# Side-chain replacements in a minibinder against an endonuclease-reverse transcriptase

The starting design was a 68-residue minibinder that laid two helices against a largely helical surface of an endonuclease-reverse transcriptase from Ditrysia.

Starting design: MSRLERLLERYRELNKEIIRIVIELIEAMERAEETGSEKDKRRVSELIKELEKVLNENEEAWEQIFKQ

Target, possibly a single domain of the protein: MAKSAMSKLTRIWQNRKISNKTKKQLVQTLVFSIFLYGSESWTIRSMERKKIDAFEMWCWRRMLRIPWTARRTNVSILQQLNIKTRLSSICCQRVLRYFGHIARRQPDSLDKLMVLGKVEVKRPSGRRPTRWSDQVTNLTGLQVTAALRKAEDRTDWRKFTKIVTQTLDQSGHDLQE

Structure prediction before any mutation:
Amino acid sequence: MAKSAMSKLTRIWQNRKISNKTKKQLVQTLVFSIFLYGSESWTIRSMERKKIDAFEMWCWRRMLRIPWTARRTNVSILQQLNIKTRLSSICCQRVLRYFGHIARRQPDSLDKLMVLGKVEVKRPSGRRPTRWSDQVTNLTGLQVTAALRKAEDRTDWRKFTKIVTQTLDQSGHDLQE
Amino acid sequence: MSRLERLLERYRELNKEIIRIVIELIEAMERAEETGSEKDKRRVSELIKELEKVLNENEEAWEQIFKQ
Repeated sequence: MAKSAMSKLTRIWQNRKISNKTKKQLVQTLVFSIFLYGSESWTIRSMERKKIDAFEMWCWRRMLRIPWTARRTNVSILQQLNIKTRLSSICCQRVLRYFGHIARRQPDSLDKLMVLGKVEVKRPSGRRPTRWSDQVTNLTGLQVTAALRKAEDRTDWRKFTKIVTQTLDQSGHDLQE
Repeated sequence: MSRLERLLERYRELNKEIIRIVIELIEAMERAEETGSEKDKRRVSELIKELEKVLNENEEAWEQIFKQ
């Protein structure tokens, strides 16, 4: 659906009187919002982050109408658009903000219990299934209980998640092509 | 209605408005290409300015939601 939305906006991309700032806002508002719908409930691993960032670059290249033969680097395109936070990092930020909202709910709420996996009774043989909350540990380096305690302070959690997101963008400096 | 609920409602309304303006803008651009008239070109310029305004308002609304 998100790729289809980009194609439906072709006349917008072609119009030179529309600033790149406005085109960027349209992609972020209309295209990425479709893509990000429900993303706070996703489980995002390294492979998914690479796919998300590749989709982002496809969108930017299509918006700017950059032919493949121009051989523009991802870094140069991101600099041209003044993009400081990659789409995959936005997804991870949404996951962490959603975790913060759940952490600040009453301890016995069904949503909080489901996220923490307290209702899971059995494990399959072999590999443990990836739980949604495992990505919070992977992103933050905190055990879930420590993350819950830290998230009780909204301001501290917001500052912490900003640092985590910035670290992901620095690791993403190796930019998938 | 809580403050967060009012903010979310406004954000959804702005998103609908953005979609409406984009549709009108695409149609106006097609008319301006077909006619070449200054009236149709001026309508395109008006819709671009309106789109810019609503996109900025949408961005501000989203930022307020994150402060909740």

On binder helix 1, Ile18 and Val22 rested on target Leu30 and Leu26, respectively. Binder Leu25, Ile26 and Met29 gathered around target Ile12, while binder Glu30 and Glu33 formed salt bridges with target Arg11. Helix 2 ran past target Ile18, Thr22, Gln25 and Leu26, and its Phe66 reached target Arg97.

All structures were computed, and each replacement's effect was deduced from how its predicted interface was rated, not from measurement. Each variant was made from the working design, meaning the highest-ranked sequence up to that point.

## The amino-terminal region and the start of helix 2

S2T left the ranking essentially unchanged. Neither serine nor threonine made a lasting contact with the target from this position in the binder's amino-terminal loop, and the starting sequence remained the working design.

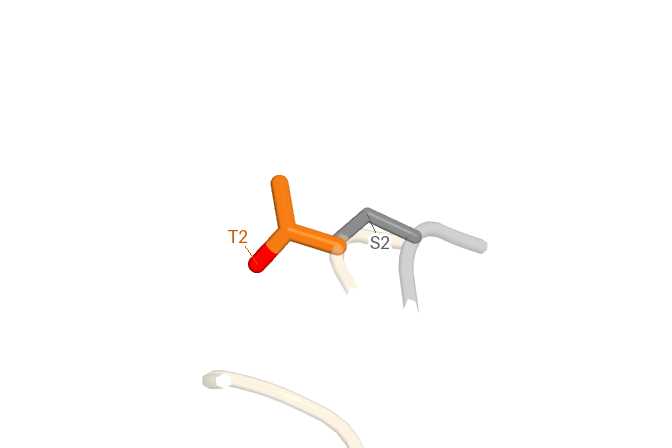
S2T, with no target residue near enough to draw; close-ups show the old side chain in gray, the new one in orange and target residues in blue. In every panel, a dashed line is a polar contact in that particular model; a bond that most other predictions lack is treated as absent in the text.

V44Y, on helix 2, ranked lower. Valine had only grazed target Asn15, whereas tyrosine lay against target Lys17. Binder Met29 also lost its packing on target Ile12, suggesting that making room for the ring disturbed a more useful hydrophobic contact nearby.

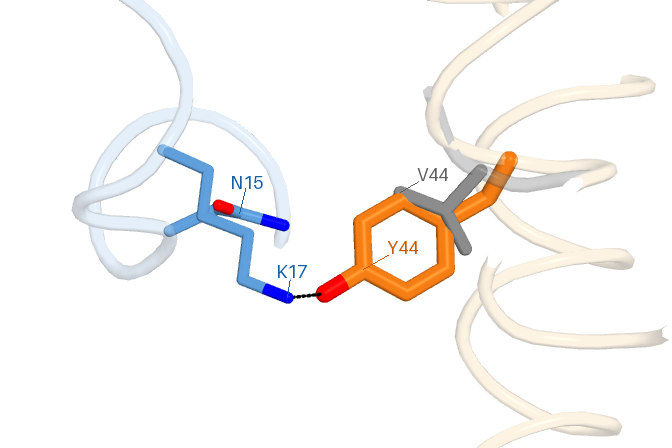
V44Y beside target Asn15 and Lys17.

With L4F and Y11H together, the modelled interface improved. Neither helix 1 position had previously held a steady contact. Phe4 now packed against target Tyr98 and His101, and binder His11 both lay against target Tyr37 and hydrogen-bonded to it. Binder Leu8 also settled onto target Tyr98. The early turns of the helix appeared to have engaged an aromatic patch, although this variant could not apportion the benefit. Both replacements entered the working design.

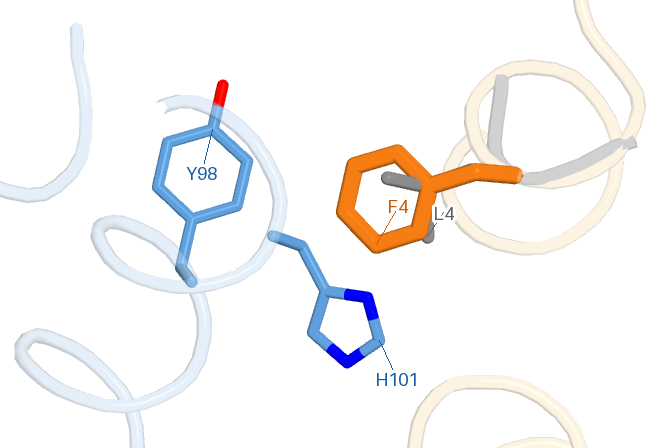
L4F with target Tyr98 and His101, the previous binder superimposed on the new pose.

I48Y was computed to be strongly unfavorable. The tyrosine preserved this helix 2 position's packing on target Ile18, added packing on target Thr22, and hydrogen-bonded to that threonine and the backbone of target Ser19. Elsewhere, binder Val22 parted from target Leu26 and binder Leu8 from target Tyr98. The bulkier side chain may have gained its local contacts at the expense of how helix 1 sat.

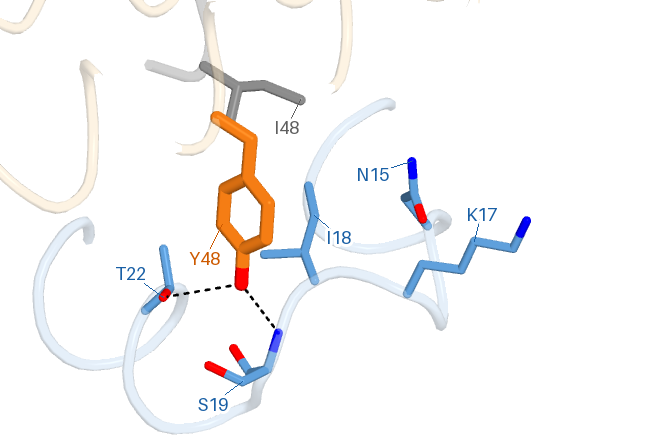
I48Y among target Asn15, Lys17, Ile18, Ser19 and Thr22.

## Helix 1 and the carboxyl-terminal region

The variant carrying M29Q and Q68H ranked lower. Binder Met29 had packed against target Arg11, Ile12 and Asn15; glutamine hydrogen-bonded to the Arg11 backbone and to Asn15 but no longer covered Ile12. At the binder's tail, histidine gave up a backbone hydrogen bond with target Arg154 and made only glancing contacts. Either loss could have contributed.

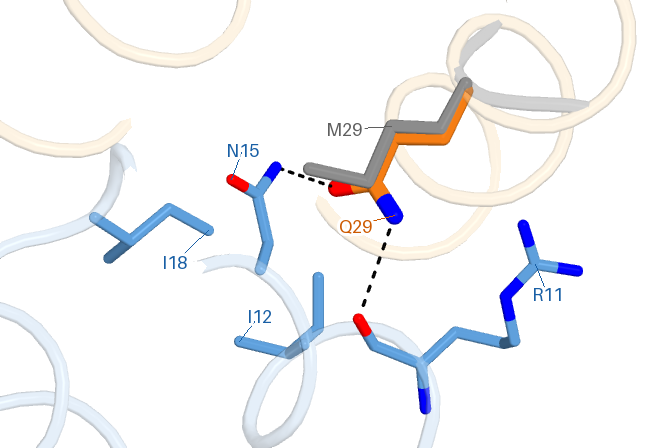
M29Q with target Arg11, Ile12, Asn15 and Ile18, the previous binder overlaid on the new pose.

Combining R12Y with E17R made no appreciable difference to the ranking. Tyrosine at binder position 12 leaned on target Tyr37 as arginine had, and position 17 had no stable contact with either charge. Neither replacement was kept.

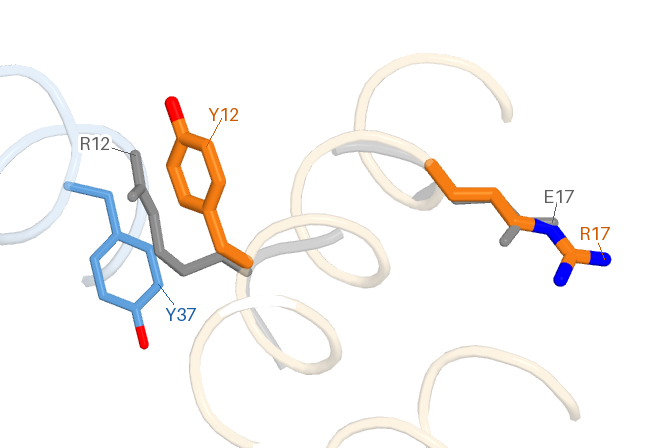
R12Y and E17R, shown with target Tyr37.

The modelled interface deteriorated sharply with L8Y. Leucine's packing on target Tyr98 was exchanged for a hydrogen bond to target Arg94, and binder Phe66 came away from target Arg97 and Tyr98. A large ring here plausibly crowded the region where both binder helices met the target.

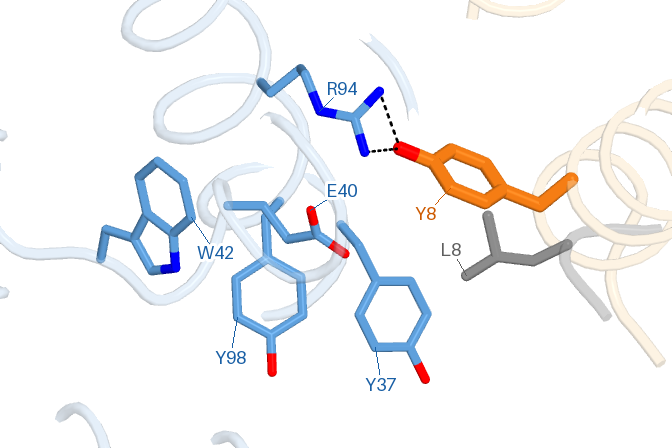
L8Y among target Tyr37, Glu40, Trp42, Arg94 and Tyr98.

M29D was computed to be unfavorable. Aspartate formed a salt bridge with target Arg11 and a hydrogen bond with target Asn15, but methionine's packing, including that on target Ile12, disappeared. This single replacement suggested that polar partners did not make up for the loss of a long nonpolar side chain, consistent with the earlier glutamine variant.

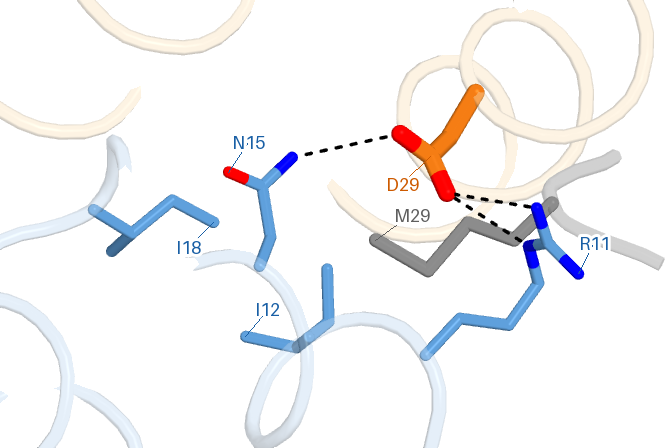
M29D beside target Arg11, Ile12, Asn15 and Ile18.

L8V ranked higher and was carried forward. Valine only brushed target Tyr37 and Tyr98, where leucine had packed on the latter, and binder Phe4 also left Tyr98. The gains lay elsewhere: binder Glu63 formed a salt bridge with target Arg97, and binder Gln68 a backbone hydrogen bond with target Arg105. Taken with L8Y, this suggested that a smaller residue at position 8 gave the end of helix 2 room to settle.

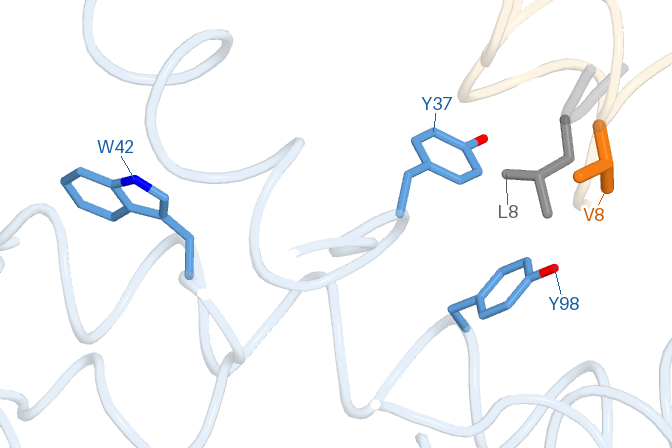
L8V near target Tyr37, Trp42 and Tyr98.

F66R ranked far below the new working design. Near the end of helix 2, phenylalanine had lain across target Arg97, Tyr98 and His101. Arginine kept only the packing on Arg97 and brought a positive charge close to that residue's own. Binder His11 also detached from target Tyr37. Charge repulsion and lost aromatic packing were both likely causes.

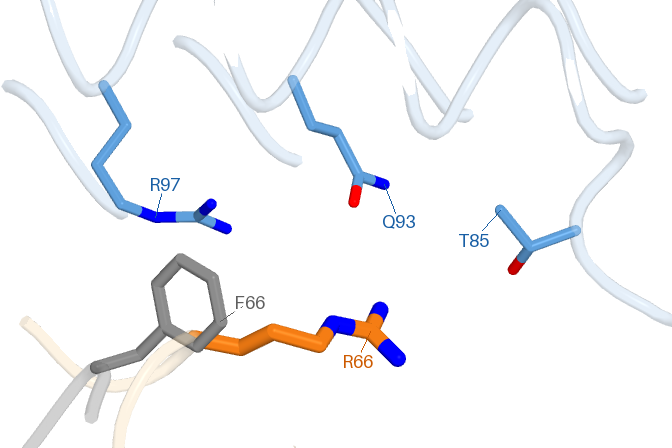
F66R with target Thr85, Gln93 and Arg97, the previous binder superimposed on the new pose.

When I19K was paired with M29Q, the modelled interface deteriorated. Lysine packed against target Leu30, which isoleucine had scarcely reached, while glutamine again traded packing on target Ile12 for hydrogen bonds. Binder Val22 also lost contact with target Leu26. The outcome matched the other polar replacements at position 29, though the lysine's share was unresolved.

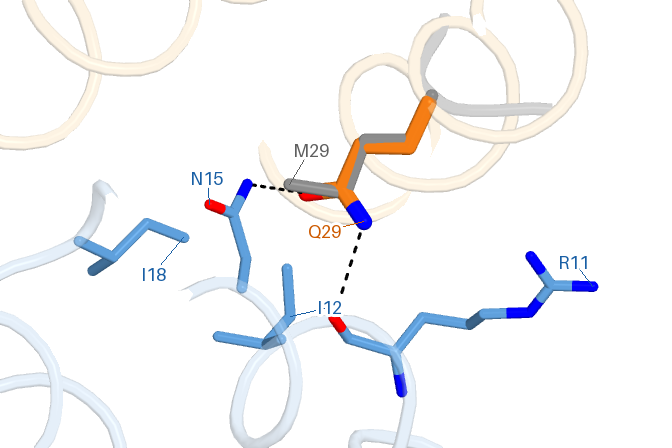
M29Q near target Arg11, Ile12, Asn15 and Ile18, with the previous binder fitted onto the new pose.

N15T with Q68H was computed to be about neutral. Binder Asn15 had rested on target Ser33, and binder Gln68 had made a backbone hydrogen bond with target Arg105; their successors merely skimmed the target. Binder Phe4 regained target Tyr98, so the lost contacts may have been either minor or offset. The working design stayed as it was.

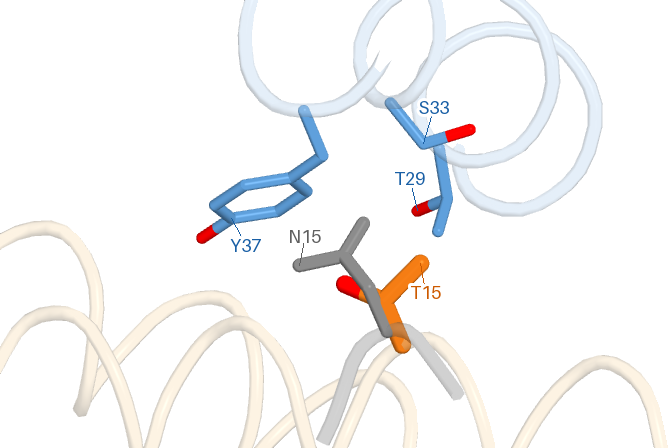
N15T near target Thr29, Ser33 and Tyr37.

## The contact faces of both helices

L55Y ranked much lower. In the middle of helix 2, leucine had packed on target Gln25 and Leu26. Tyrosine kept both and hydrogen-bonded to the target's Gln25 backbone and Thr29, but the binder shifted, separating its Phe4 from target Arg105 and its His11 from target Tyr37. As at position 48, added bulk seemed to unseat distant contacts.

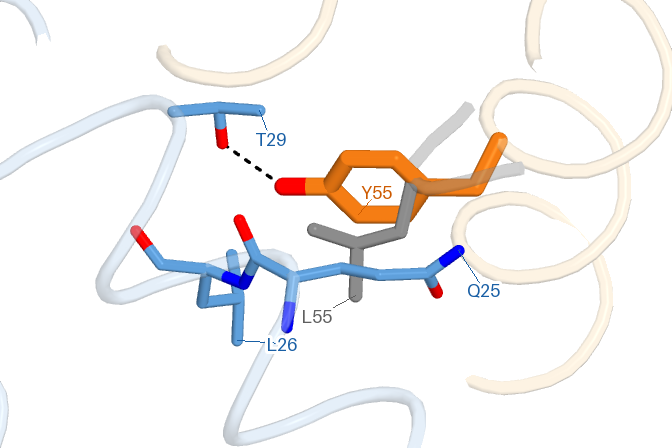
L55Y with target Gln25, Leu26 and Thr29, the previous binder overlaid on the new pose.

Together, F4I and R12P were computed to be highly unfavorable. Binder Phe4 had nestled among target His101, Ile102, Arg105 and Asp111, and binder Arg12 had lain on target Tyr37. Neither new residue held a contact, and the binder moved. Isoleucine lacks the reach of a phenyl ring and proline tends to disrupt helices, so either could have been responsible.

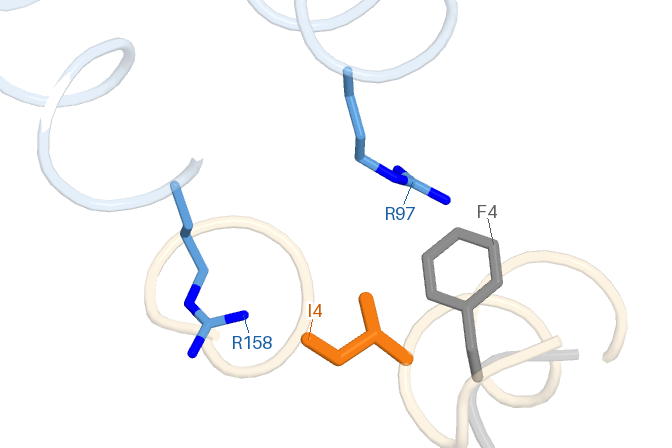
F4I with target Arg97 and Arg158, the previous binder superimposed on the new pose.

E30A with W62F caused the modelled interface to deteriorate markedly. Alanine removed the salt bridge and packing with target Arg11. On helix 2, tryptophan had spanned target Phe32, Leu36, Arg94 and Tyr98, whereas the smaller phenylalanine just grazed Arg94. Because separate parts of the interface were stripped at once, their costs could not be distinguished.

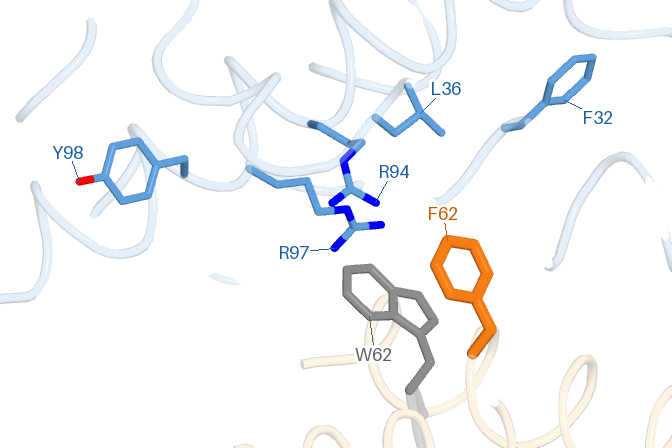
W62F among target Phe32, Leu36, Arg94, Arg97 and Tyr98.

The variant with E52L and E59D ranked far lower. On helix 2, Glu52 had rested against target Thr22, and binder Glu59 had formed a salt bridge with target Arg94. The variant could not be placed reliably on the target, so no new contacts were available to explain the result.

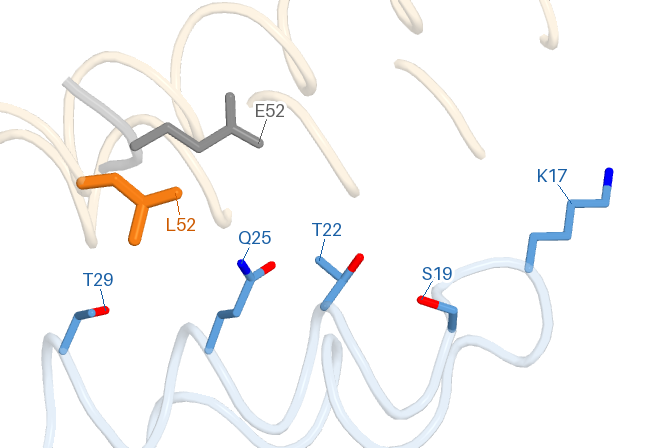
E52L with target Lys17, Ser19, Thr22, Gln25 and Thr29.

F4L, a return to the starting residue, was computed to be strongly unfavorable. Leucine retained target His101 but not Ile102, Arg105 or Asp111. The binder shifted, and its His11 and Arg12 both left target Tyr37. This variant isolated position 4 and suggested that, in this working design, the phenyl ring helped hold the early turns of helix 1 in place.

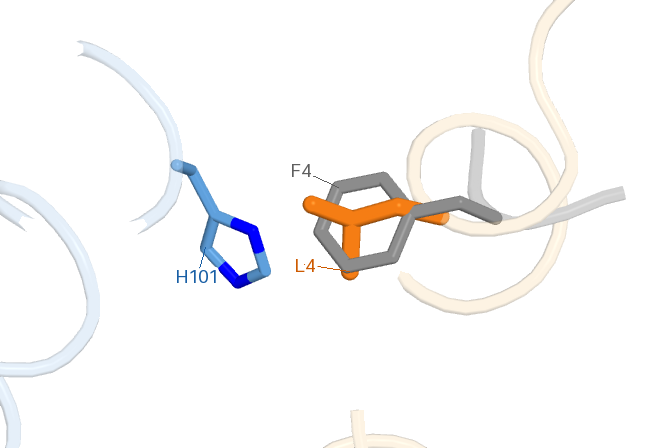
F4L with target His101, the previous binder fitted onto the new pose.

With E5Q and R12Y, the modelled interface deteriorated greatly. Binder Glu5 had lightly touched target Leu110 and Asp111, and binder Arg12 had packed on target Tyr37; neither replacement kept a steady contact. Binder His11 also lost its hydrogen bond to that tyrosine. R12Y had been tolerated alongside E17R before Val8 was introduced, so the drop could have reflected E5Q, the changed background or the combination.

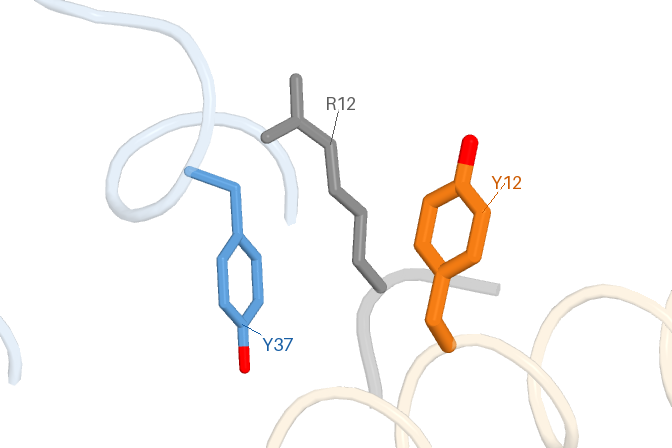
R12Y beside target Tyr37.

## The interface as a whole

The best design carried L4F, L8V and Y11H. It ranked far higher than the starting design, and its interface was predicted with confidence.

Final design: MSRFERLVERHRELNKEIIRIVIELIEAMERAEETGSEKDKRRVSELIKELEKVLNENEEAWEQIFKQ

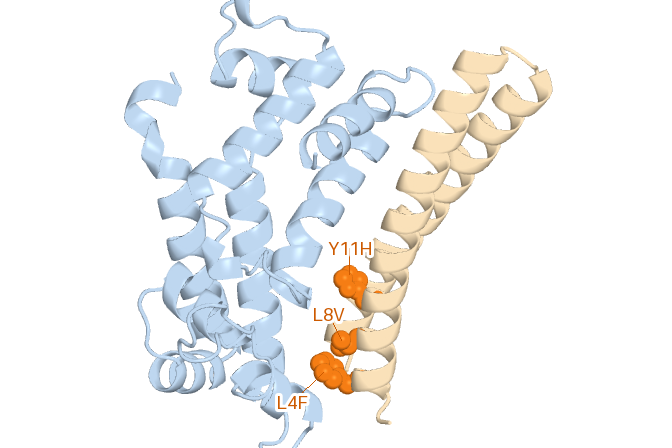
The final complex, with the target in pale blue, the binder in pale orange and side chains that differ from the start as orange spheres.

The predictions favored a binder that engaged both the target's Ile12 and Leu26 surface and its aromatic region around Tyr37, Tyr98 and His101. In the aromatic region, they favored phenylalanine at binder positions 4 and 66 and a compact valine at position 8, each supported by a single replacement. Binder His11 supplied a hydrogen-bonding ring against target Tyr37, and binder Trp62 a broad ring against target Phe32 and Leu36, though both were changed only in pairs.

Toward the other end, the preferred binder residues were nonpolar and of moderate size: Met29 on target Ile12, along with the binder's Val44, Ile48 and Leu55. Binder glutamates at positions 30, 33, 59 and 63 complemented target Arg11, Arg94 and Arg97, although their individual worth was not established.

The predictions disfavored tyrosine at binder positions 8, 44, 48 and 55, polar residues at 29, aliphatic residues at 4 and arginine at 66. Several of these added hydrogen bonds and still ranked lower, suggesting that on this target a new local contact was worth less than keeping both helices seated along their length.